A phenylalanine sits on one helix of our target, a NifU family protein from Actinomycetes, in a hydrophobic patch that it shares with methionine and leucine side chains. Glutamates and arginines lie nearby. The binder is an antibody Fv, numbered sequentially along each chain. All structures and binding outcomes here are computed predictions, with no experiment behind them.

Target: MSEHEAEINEVVGAMNELVARDGGKVSVLGYEEAAARLQLDYDTGRNAECETCLITPDTLRDFVKEGLRSRGVAVADVVVHPS

Starting design: VH: EVQLQQSGTVLARPGASVKMSCKASGYTFTSYDMHWVKQRPGQGLEWIGTINPYSGTTSYNQKFKGKAKLTAVTSASTAYMEVSSLTNEDSAVYYCTRALTRSSPALSYWGQGTSVTVSS VL: DVLMTQTPLSLPVSLGDQASISCRSSQSKFPEFLYLFLEWYLQKPGQSPKLLIYKASNRASGVPDRFSGSGSGTDFTLKISRVEAEDLGVYYCFQSLFDHTFGGGTKLEIK

This is the structural model for those sequences.
Amino acid sequence: MSEHEAEINEVVGAMNELVARDGGKVSVLGYEEAAARLQLDYDTGRNAECETCLITPDTLRDFVKEGLRSRGVAVADVVVHPS
Amino acid sequence: EVQLQQSGTVLARPGASVKMSCKASGYTFTSYDMHWVKQRPGQGLEWIGTINPYSGTTSYNQKFKGKAKLTAVTSASTAYMEVSSLTNEDSAVYYCTRALTRSSPALSYWGQGTSVTVSS
Amino acid sequence: DVLMTQTPLSLPVSLGDQASISCRSSQSKFPEFLYLFLEWYLQKPGQSPKLLIYKASNRASGVPDRFSGSGSGTDFTLKISRVEAEDLGVYYCFQSLFDHTFGGGTKLEIK
Repeated sequence: MSEHEAEINEVVGAMNELVARDGGKVSVLGYEEAAARLQLDYDTGRNAECETCLITPDTLRDFVKEGLRSRGVAVADVVVHPS
Repeated sequence: EVQLQQSGTVLARPGASVKMSCKASGYTFTSYDMHWVKQRPGQGLEWIGTINPYSGTTSYNQKFKGKAKLTAVTSASTAYMEVSSLTNEDSAVYYCTRALTRSSPALSYWGQGTSVTVSS
Repeated sequence: DVLMTQTPLSLPVSLGDQASISCRSSQSKFPEFLYLFLEWYLQKPGQSPKLLIYKASNRASGVPDRFSGSGSGTDFTLKISRVEAEDLGVYYCFQSLFDHTFGGGTKLEIK
């Protein structure tokens, strides 16, 4: 499995705790090891345009990237697919 | 103007239950979570839990699971808290409070508090 | 559970002095996010609590600029640059990252 699977799962789990307040959910779509790119699905819950979301798609990307960096995982990109 | 109007003082006996209310006005009631906070006489603040009045979903401080029950009636723009199996430790002022914005956790609007006294 | 430790417990000051109140979180997971979920409240005698600072450093509406918040990670500070009589009361920090926890309070007293 991915060399960063534990760290990715931990960070995504924390994001799920935060977004659950709006009924949202984050899922890992995949991790491209050669490109160091993490692909996420983000169902924003109450507001598909995310006008009043606690965590916007852009904020989610930034939080995940910083959370991984803090755990020793430097990814090149985190791509958030809002749904 | 956002206002949270809480129900009046309660004098209760040990073992009873009390249900208090928090009537909201000046905003769309279902758009914001409602939080509840306890303060015993001369003591600090304790977070009890929150309710999403749109979905009815609740989250509780572990200390208050089974002790407090949060509900909401959207047609009346009113949140409720029931505290059961009352003891002297439940004597406190109870506040309802609403977040600053839908997405901010900051507690910017507060009711005036409901005082509950449990006497043996 | 996450603890929020405030110091000092009581803070006697003279009018016009600077006051500084510390809040430290035991949050060990994702402390880099905590500042977004960190607030300060003032409760004056006989009143409901009032929001002063949110997101660690943003003043709430109507709060004088003599109040400032700072901090990152797990350590946060509220400063009052020139204490006035209306600043008396108990100050609480609060965090809501995963758990929801108030600090124990700091009583500001005028000597």

At the start, light-chain F30, F33, L36 and F37 in CDR-L1, with L97 and F98 in CDR-L3, cover the hydrophobic patch. Heavy-chain R102 and P105 reach the target's loop residues R46 and L54.

The first mutant changes heavy-chain P to S at position 105, and predicted binding is essentially unchanged. The proline rests on target L54, whereas the serine has no steady partner, so that contact seems dispensable. The starting sequence remains the working design.

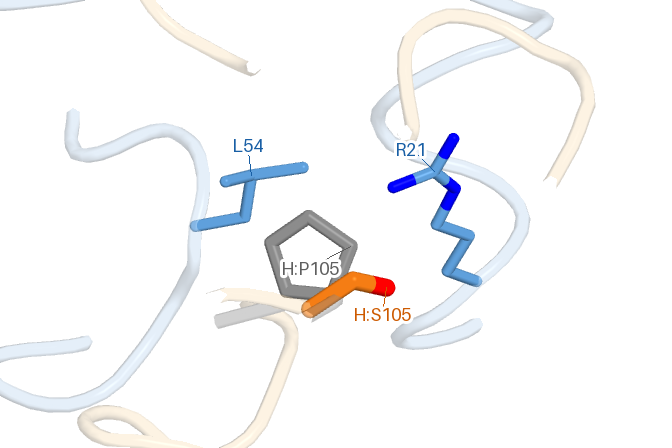
Heavy-chain P to S at position 105 near target R21 and L54, with the old side chain gray, the new one orange and target residues blue. In every panel, a dashed line is a polar contact in that particular model; the text counts only contacts that most of the models share.

Pairing heavy-chain S to A at position 103 with light-chain F to Y at position 30 is predicted to diminish binding. The serine only grazes target T52, C53 and L54, while the phenylalanine lies against target E10, V11, A14 and R71. An added hydroxyl may fit poorly there, but the mutant cannot be placed reliably, and either mutation could be responsible.

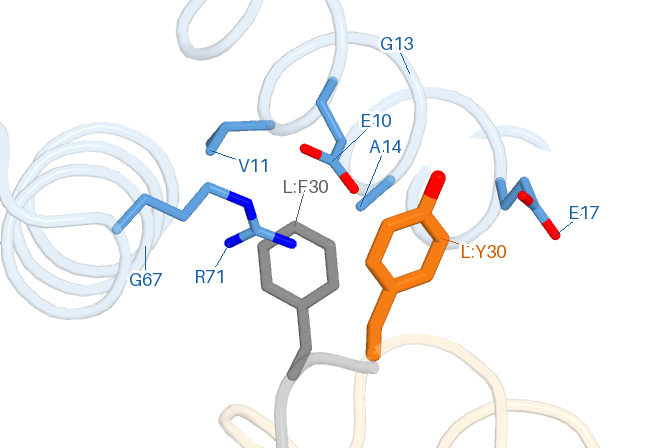
Light-chain F to Y at position 30, with target E10, V11, A14 and R71.

Light-chain E to D at position 32 with L to I at position 97 is predicted to be deleterious. The glutamate hydrogen-bonds to target S70 and forms a salt bridge with R71; the leucine touches target L18 and makes a backbone hydrogen bond to R21. The new contacts are uncertain, though a shorter acid or a differently branched side chain could upset this geometry.

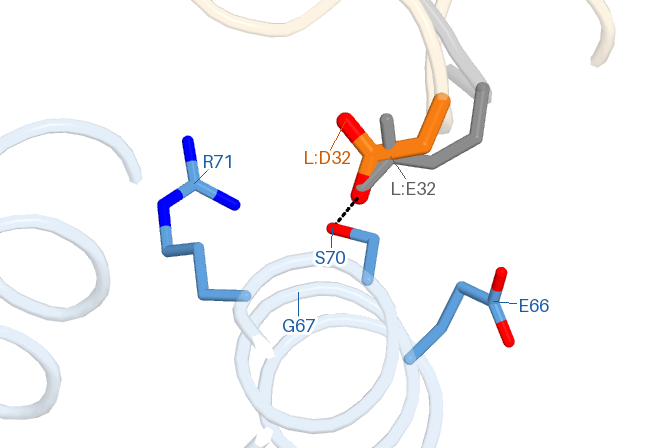
Light-chain E to D at position 32 beside target S70 and R71.

With light-chain F to Q at position 30, F to L at position 33 and L to M at position 36, predicted binding is reduced. The original residues cover target V11, A14, M15 and F63, among others. No dependable pose emerges, plausibly because losing two rings removes much of the hydrophobic surface.

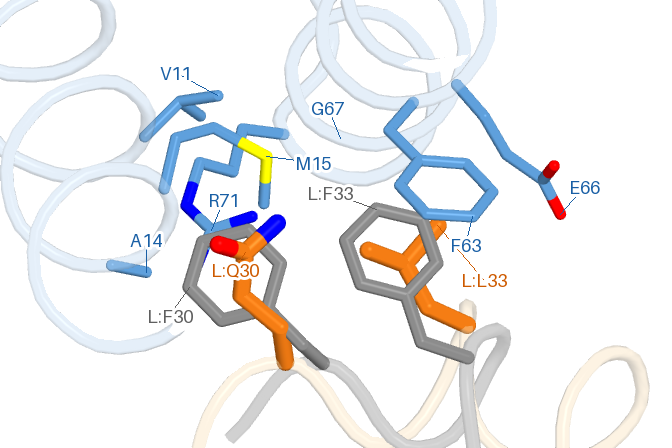
Light-chain F to Q at position 30 and F to L at position 33, near target A14, M15 and F63.

The next mutant, light-chain F to V at position 33, F to M at position 37 and L to Q at position 97, is predicted to diminish binding. The old side chains meet target M15, F63, L54 and L18. Smaller or more polar replacements probably suit these nonpolar partners less well, although their placement is unresolved.

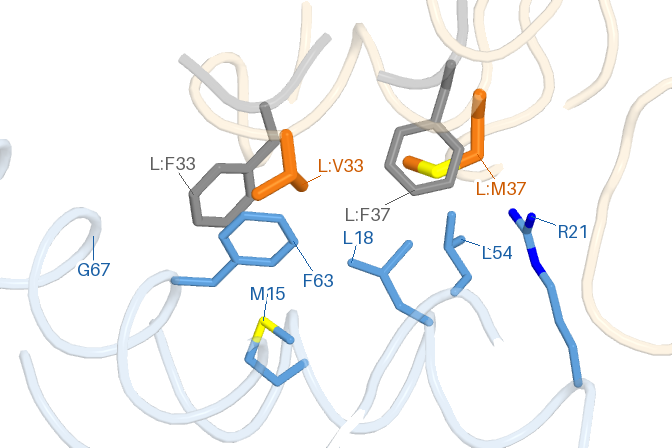
Light-chain F to M at position 37 and F to V at position 33, with target M15, L54 and F63.

Heavy-chain S to P at position 31, together with light-chain F to L at position 33 and F to S at position 37, is predicted to be deleterious. Heavy-chain S31 has no steady contact, whereas the rings touch target M15, F63 and L54. Lost packing is a reasonable guess, but the pose is unreliable and the proline might also distort its loop.

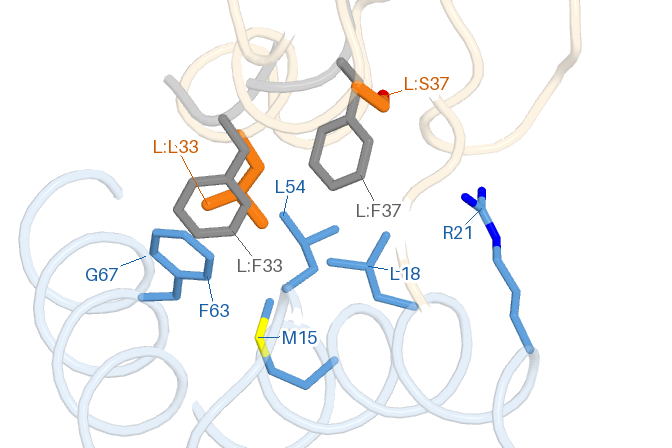
Light-chain F to L at position 33 and F to S at position 37, with target M15, L54 and F63.

For heavy-chain R to E at position 102 plus light-chain F to Y at position 30 and S to E at position 96, predicted binding is reduced. Heavy-chain R102 lies against the like-charged target R46, and light-chain S96 makes a backbone hydrogen bond to target R21, so acids look reasonable on paper. Yet the mutant has no convincing pose. Both mutants with light-chain Y30 fare worse, though neither isolates it.

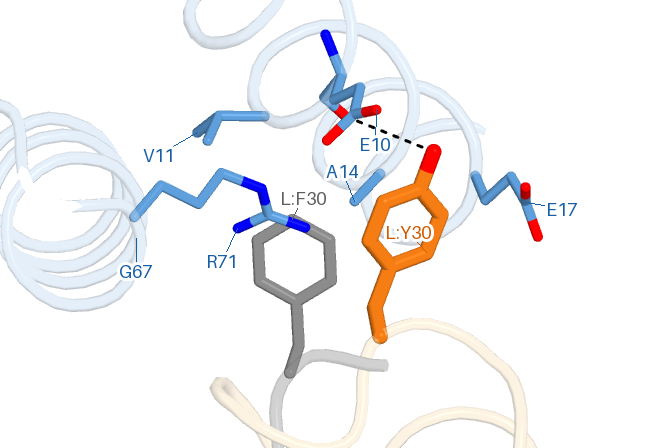
Light-chain F to Y at position 30 among target V11, A14, E17 and R71.

On its own, light-chain L to P at position 97 is predicted to diminish binding. Proline could compromise both the leucine's packing against target L18 and its backbone hydrogen bond to R21, although the mutant's arrangement is too uncertain to tell. The working design is still the starting one.

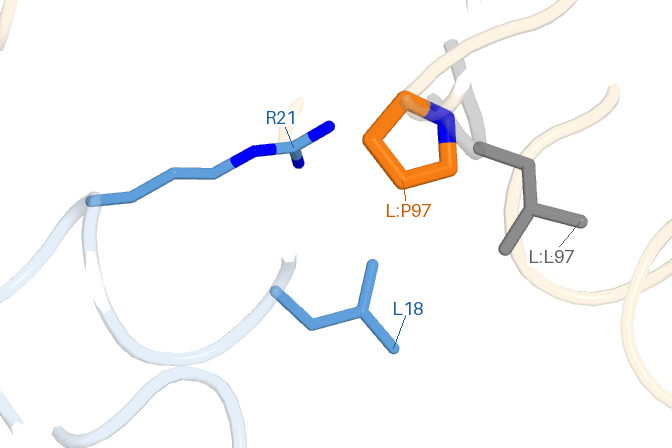
Light-chain L to P at position 97, laid onto the earlier pose beside target L18 and R21.

Heavy-chain S to I at position 55 with light-chain H to Y at position 100 is predicted to boost binding. The isoleucine reaches target N47, where the serine had no steady contact. The tyrosine lies against target R21 and hydrogen-bonds to it, where the histidine only brushed it. These gains apparently outweigh the loss of light-chain F37's contact with target L54 and of the backbone hydrogen bonds from light-chain S96 and L97 to target R21. Both mutations enter the working design.

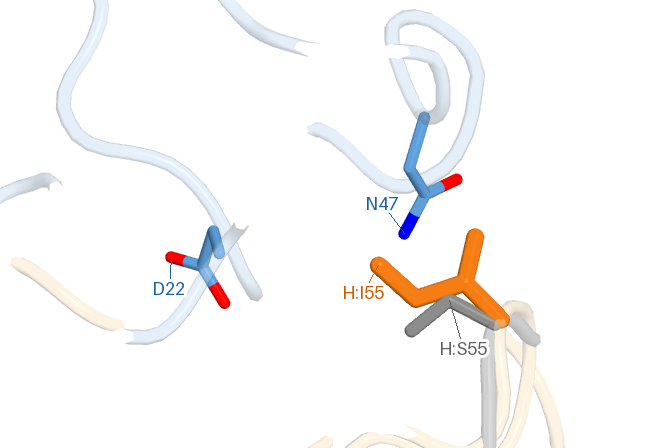
Heavy-chain S to I at position 55 near target D22 and N47, with the old binder laid onto the new pose.

Changing light-chain L to Y at position 36 is predicted to be strongly beneficial. The leucine touches target F63, while the tyrosine spans both F63 and T59, probably because its ring offers the helix a broader face. Elsewhere, light-chain E32 gains contact with target E66, light-chain F37 meets target L18, and light-chain S96 recovers its bond to target R21. The tyrosine is carried forward.

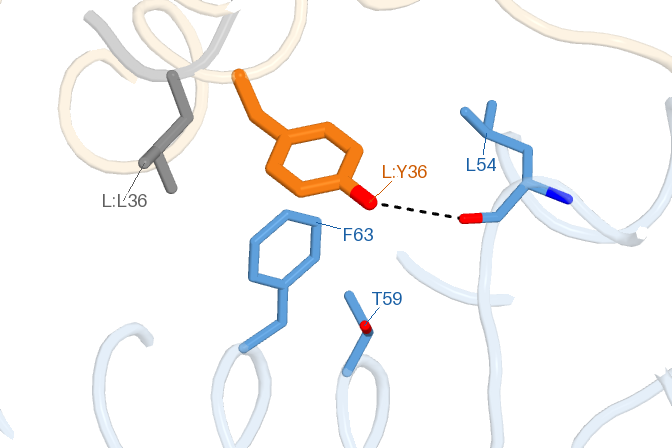
Light-chain L to Y at position 36, with target L54, T59 and F63.

With light-chain E to F at position 32, F to L at position 33 and L to M at position 97, predicted binding is sharply reduced. Position 32 still lies along the helix but loses its salt bridge to target R71. Position 33 keeps target F63 while releasing M15 and G67, and position 97 trades target L18 for a backbone hydrogen bond to R21. Any of these losses may matter, and a new salt bridge from heavy-chain D33 to target R46 evidently does not compensate.

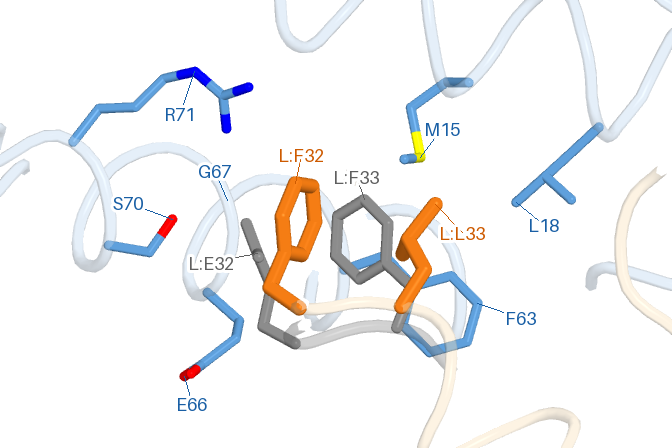
Light-chain E to F at position 32 and F to L at position 33, near target M15, F63 and R71.

Heavy-chain T to L at position 101 and L to S at position 107, with light-chain K to R at position 29, are predicted to boost binding. The new leucine settles against target T52, which the threonine hardly reached, while position 107 has no steady contact either way. The arginine exchanges the lysine's backbone hydrogen bond to target R71 for a salt bridge with E17. Heavy-chain D33 and N52 also engage target R46, and the asparagine bonds to the backbone of target R21. The credit cannot be divided, and all three mutations join the working design.

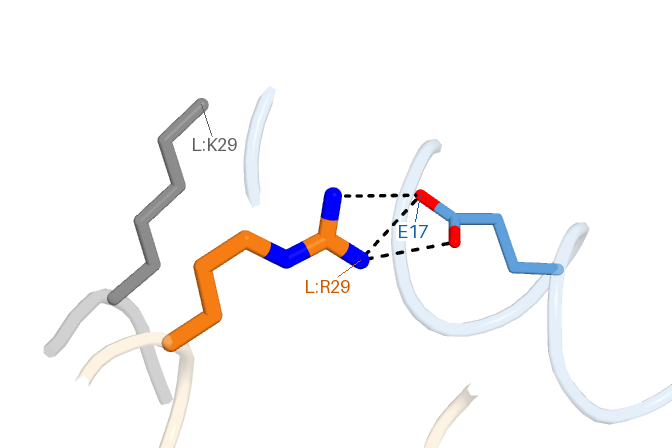
Light-chain K to R at position 29 beside target E17.

Light-chain F to R at position 33 is predicted to be strongly deleterious. The arginine lies against target F63 and E66 but gives up M15 and G67. Light-chain F30 shifts onto those vacated residues, abandoning target E10, V11 and A14. This suggests that the spot needs a hydrophobic group, which also keeps the neighbouring ring in place.

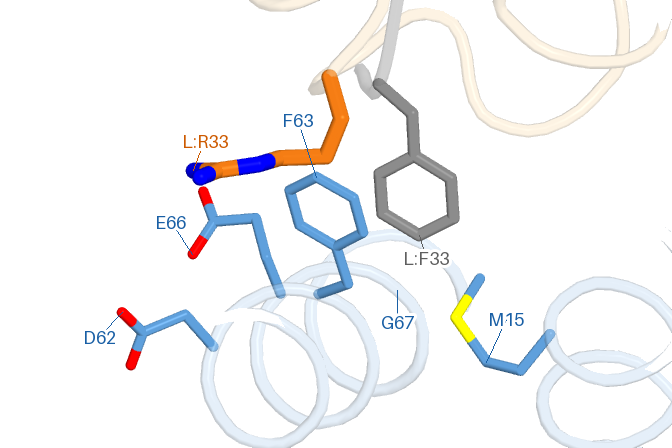
Light-chain F to R at position 33, with target M15, F63, E66 and G67.

Light-chain R to K at position 29 with Y to M at position 100 is predicted to be roughly neutral. The lysine returns to target R71 at the expense of the E17 salt bridge, the methionine scarcely reaches target R21, and light-chain F30 loses target V11. Neither the salt bridge nor the tyrosine's hydrogen bond therefore seems essential. The working design stays as it is.

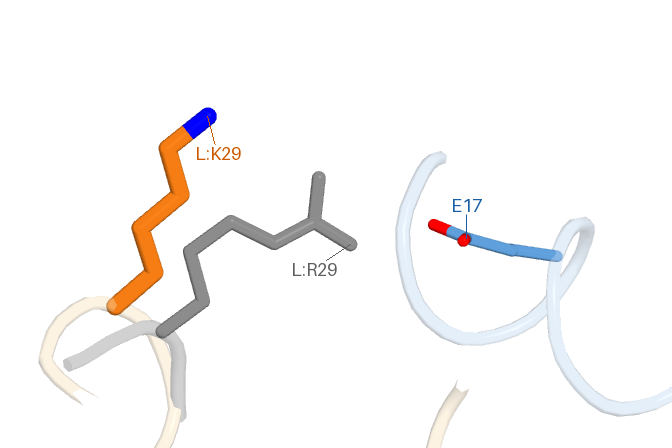
Light-chain R to K at position 29 beside target E17.

After heavy-chain D to S at position 33 and N to Y at position 52, plus light-chain R to N at position 29, predicted binding is about unchanged. The salt bridges to target R46 and E17 disappear, as does heavy-chain Y54's contact with target R46. The new tyrosine lies against target D22 and R46 and hydrogen-bonds to the latter, perhaps offsetting the losses. These mutations are not kept.

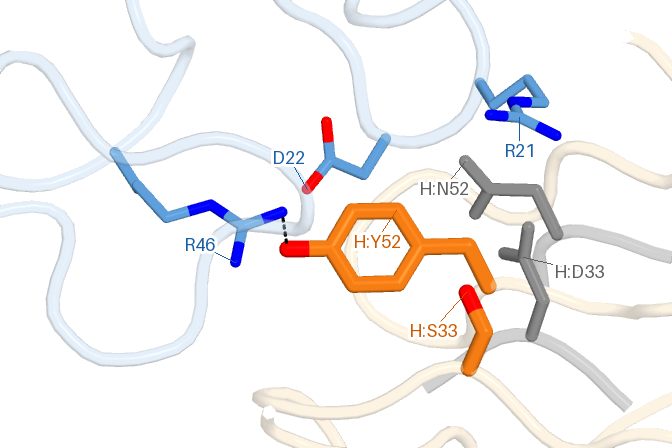
Heavy-chain N to Y at position 52 and D to S at position 33, near target R21, D22 and R46.

The best design overall carries heavy-chain I55, L101 and S107 with light-chain R29, Y36 and Y100, and its predicted binding is greatly improved over the start.

Final design: VH: EVQLQQSGTVLARPGASVKMSCKASGYTFTSYDMHWVKQRPGQGLEWIGTINPYIGTTSYNQKFKGKAKLTAVTSASTAYMEVSSLTNEDSAVYYCTRALLRSSPASSYWGQGTSVTVSS VL: DVLMTQTPLSLPVSLGDQASISCRSSQSRFPEFLYYFLEWYLQKPGQSPKLLIYKASNRASGVPDRFSGSGSGTDFTLKISRVEAEDLGVYYCFQSLFDYTFGGGTKLEIK

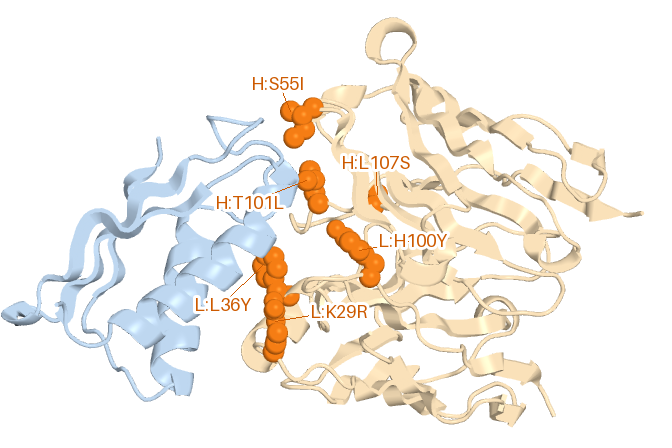
The final complex, with the target pale blue, the binder pale orange and side chains that differ from the start as orange spheres.

The predictions favor aromatic cover for this target's hydrophobic helices. The clearest evidence is for light-chain Y36 on target T59 and F63, and light-chain F33 on target M15, F63 and G67. Light-chain F30, F37, L97 and F98 extend that cover over target V11, A14, L18 and L54, while light-chain E32 pairs with target R71, though most of these are not tested singly.

The periphery appears more forgiving. Heavy-chain L101 on target T52 belongs to a favorable combination, and the partners of target E17, R21 and R46 can vary with little change in predicted binding. The changes to avoid are arginine at light-chain position 33, proline at light-chain position 97, and combinations that make the central phenylalanines smaller or more polar or replace light-chain E32.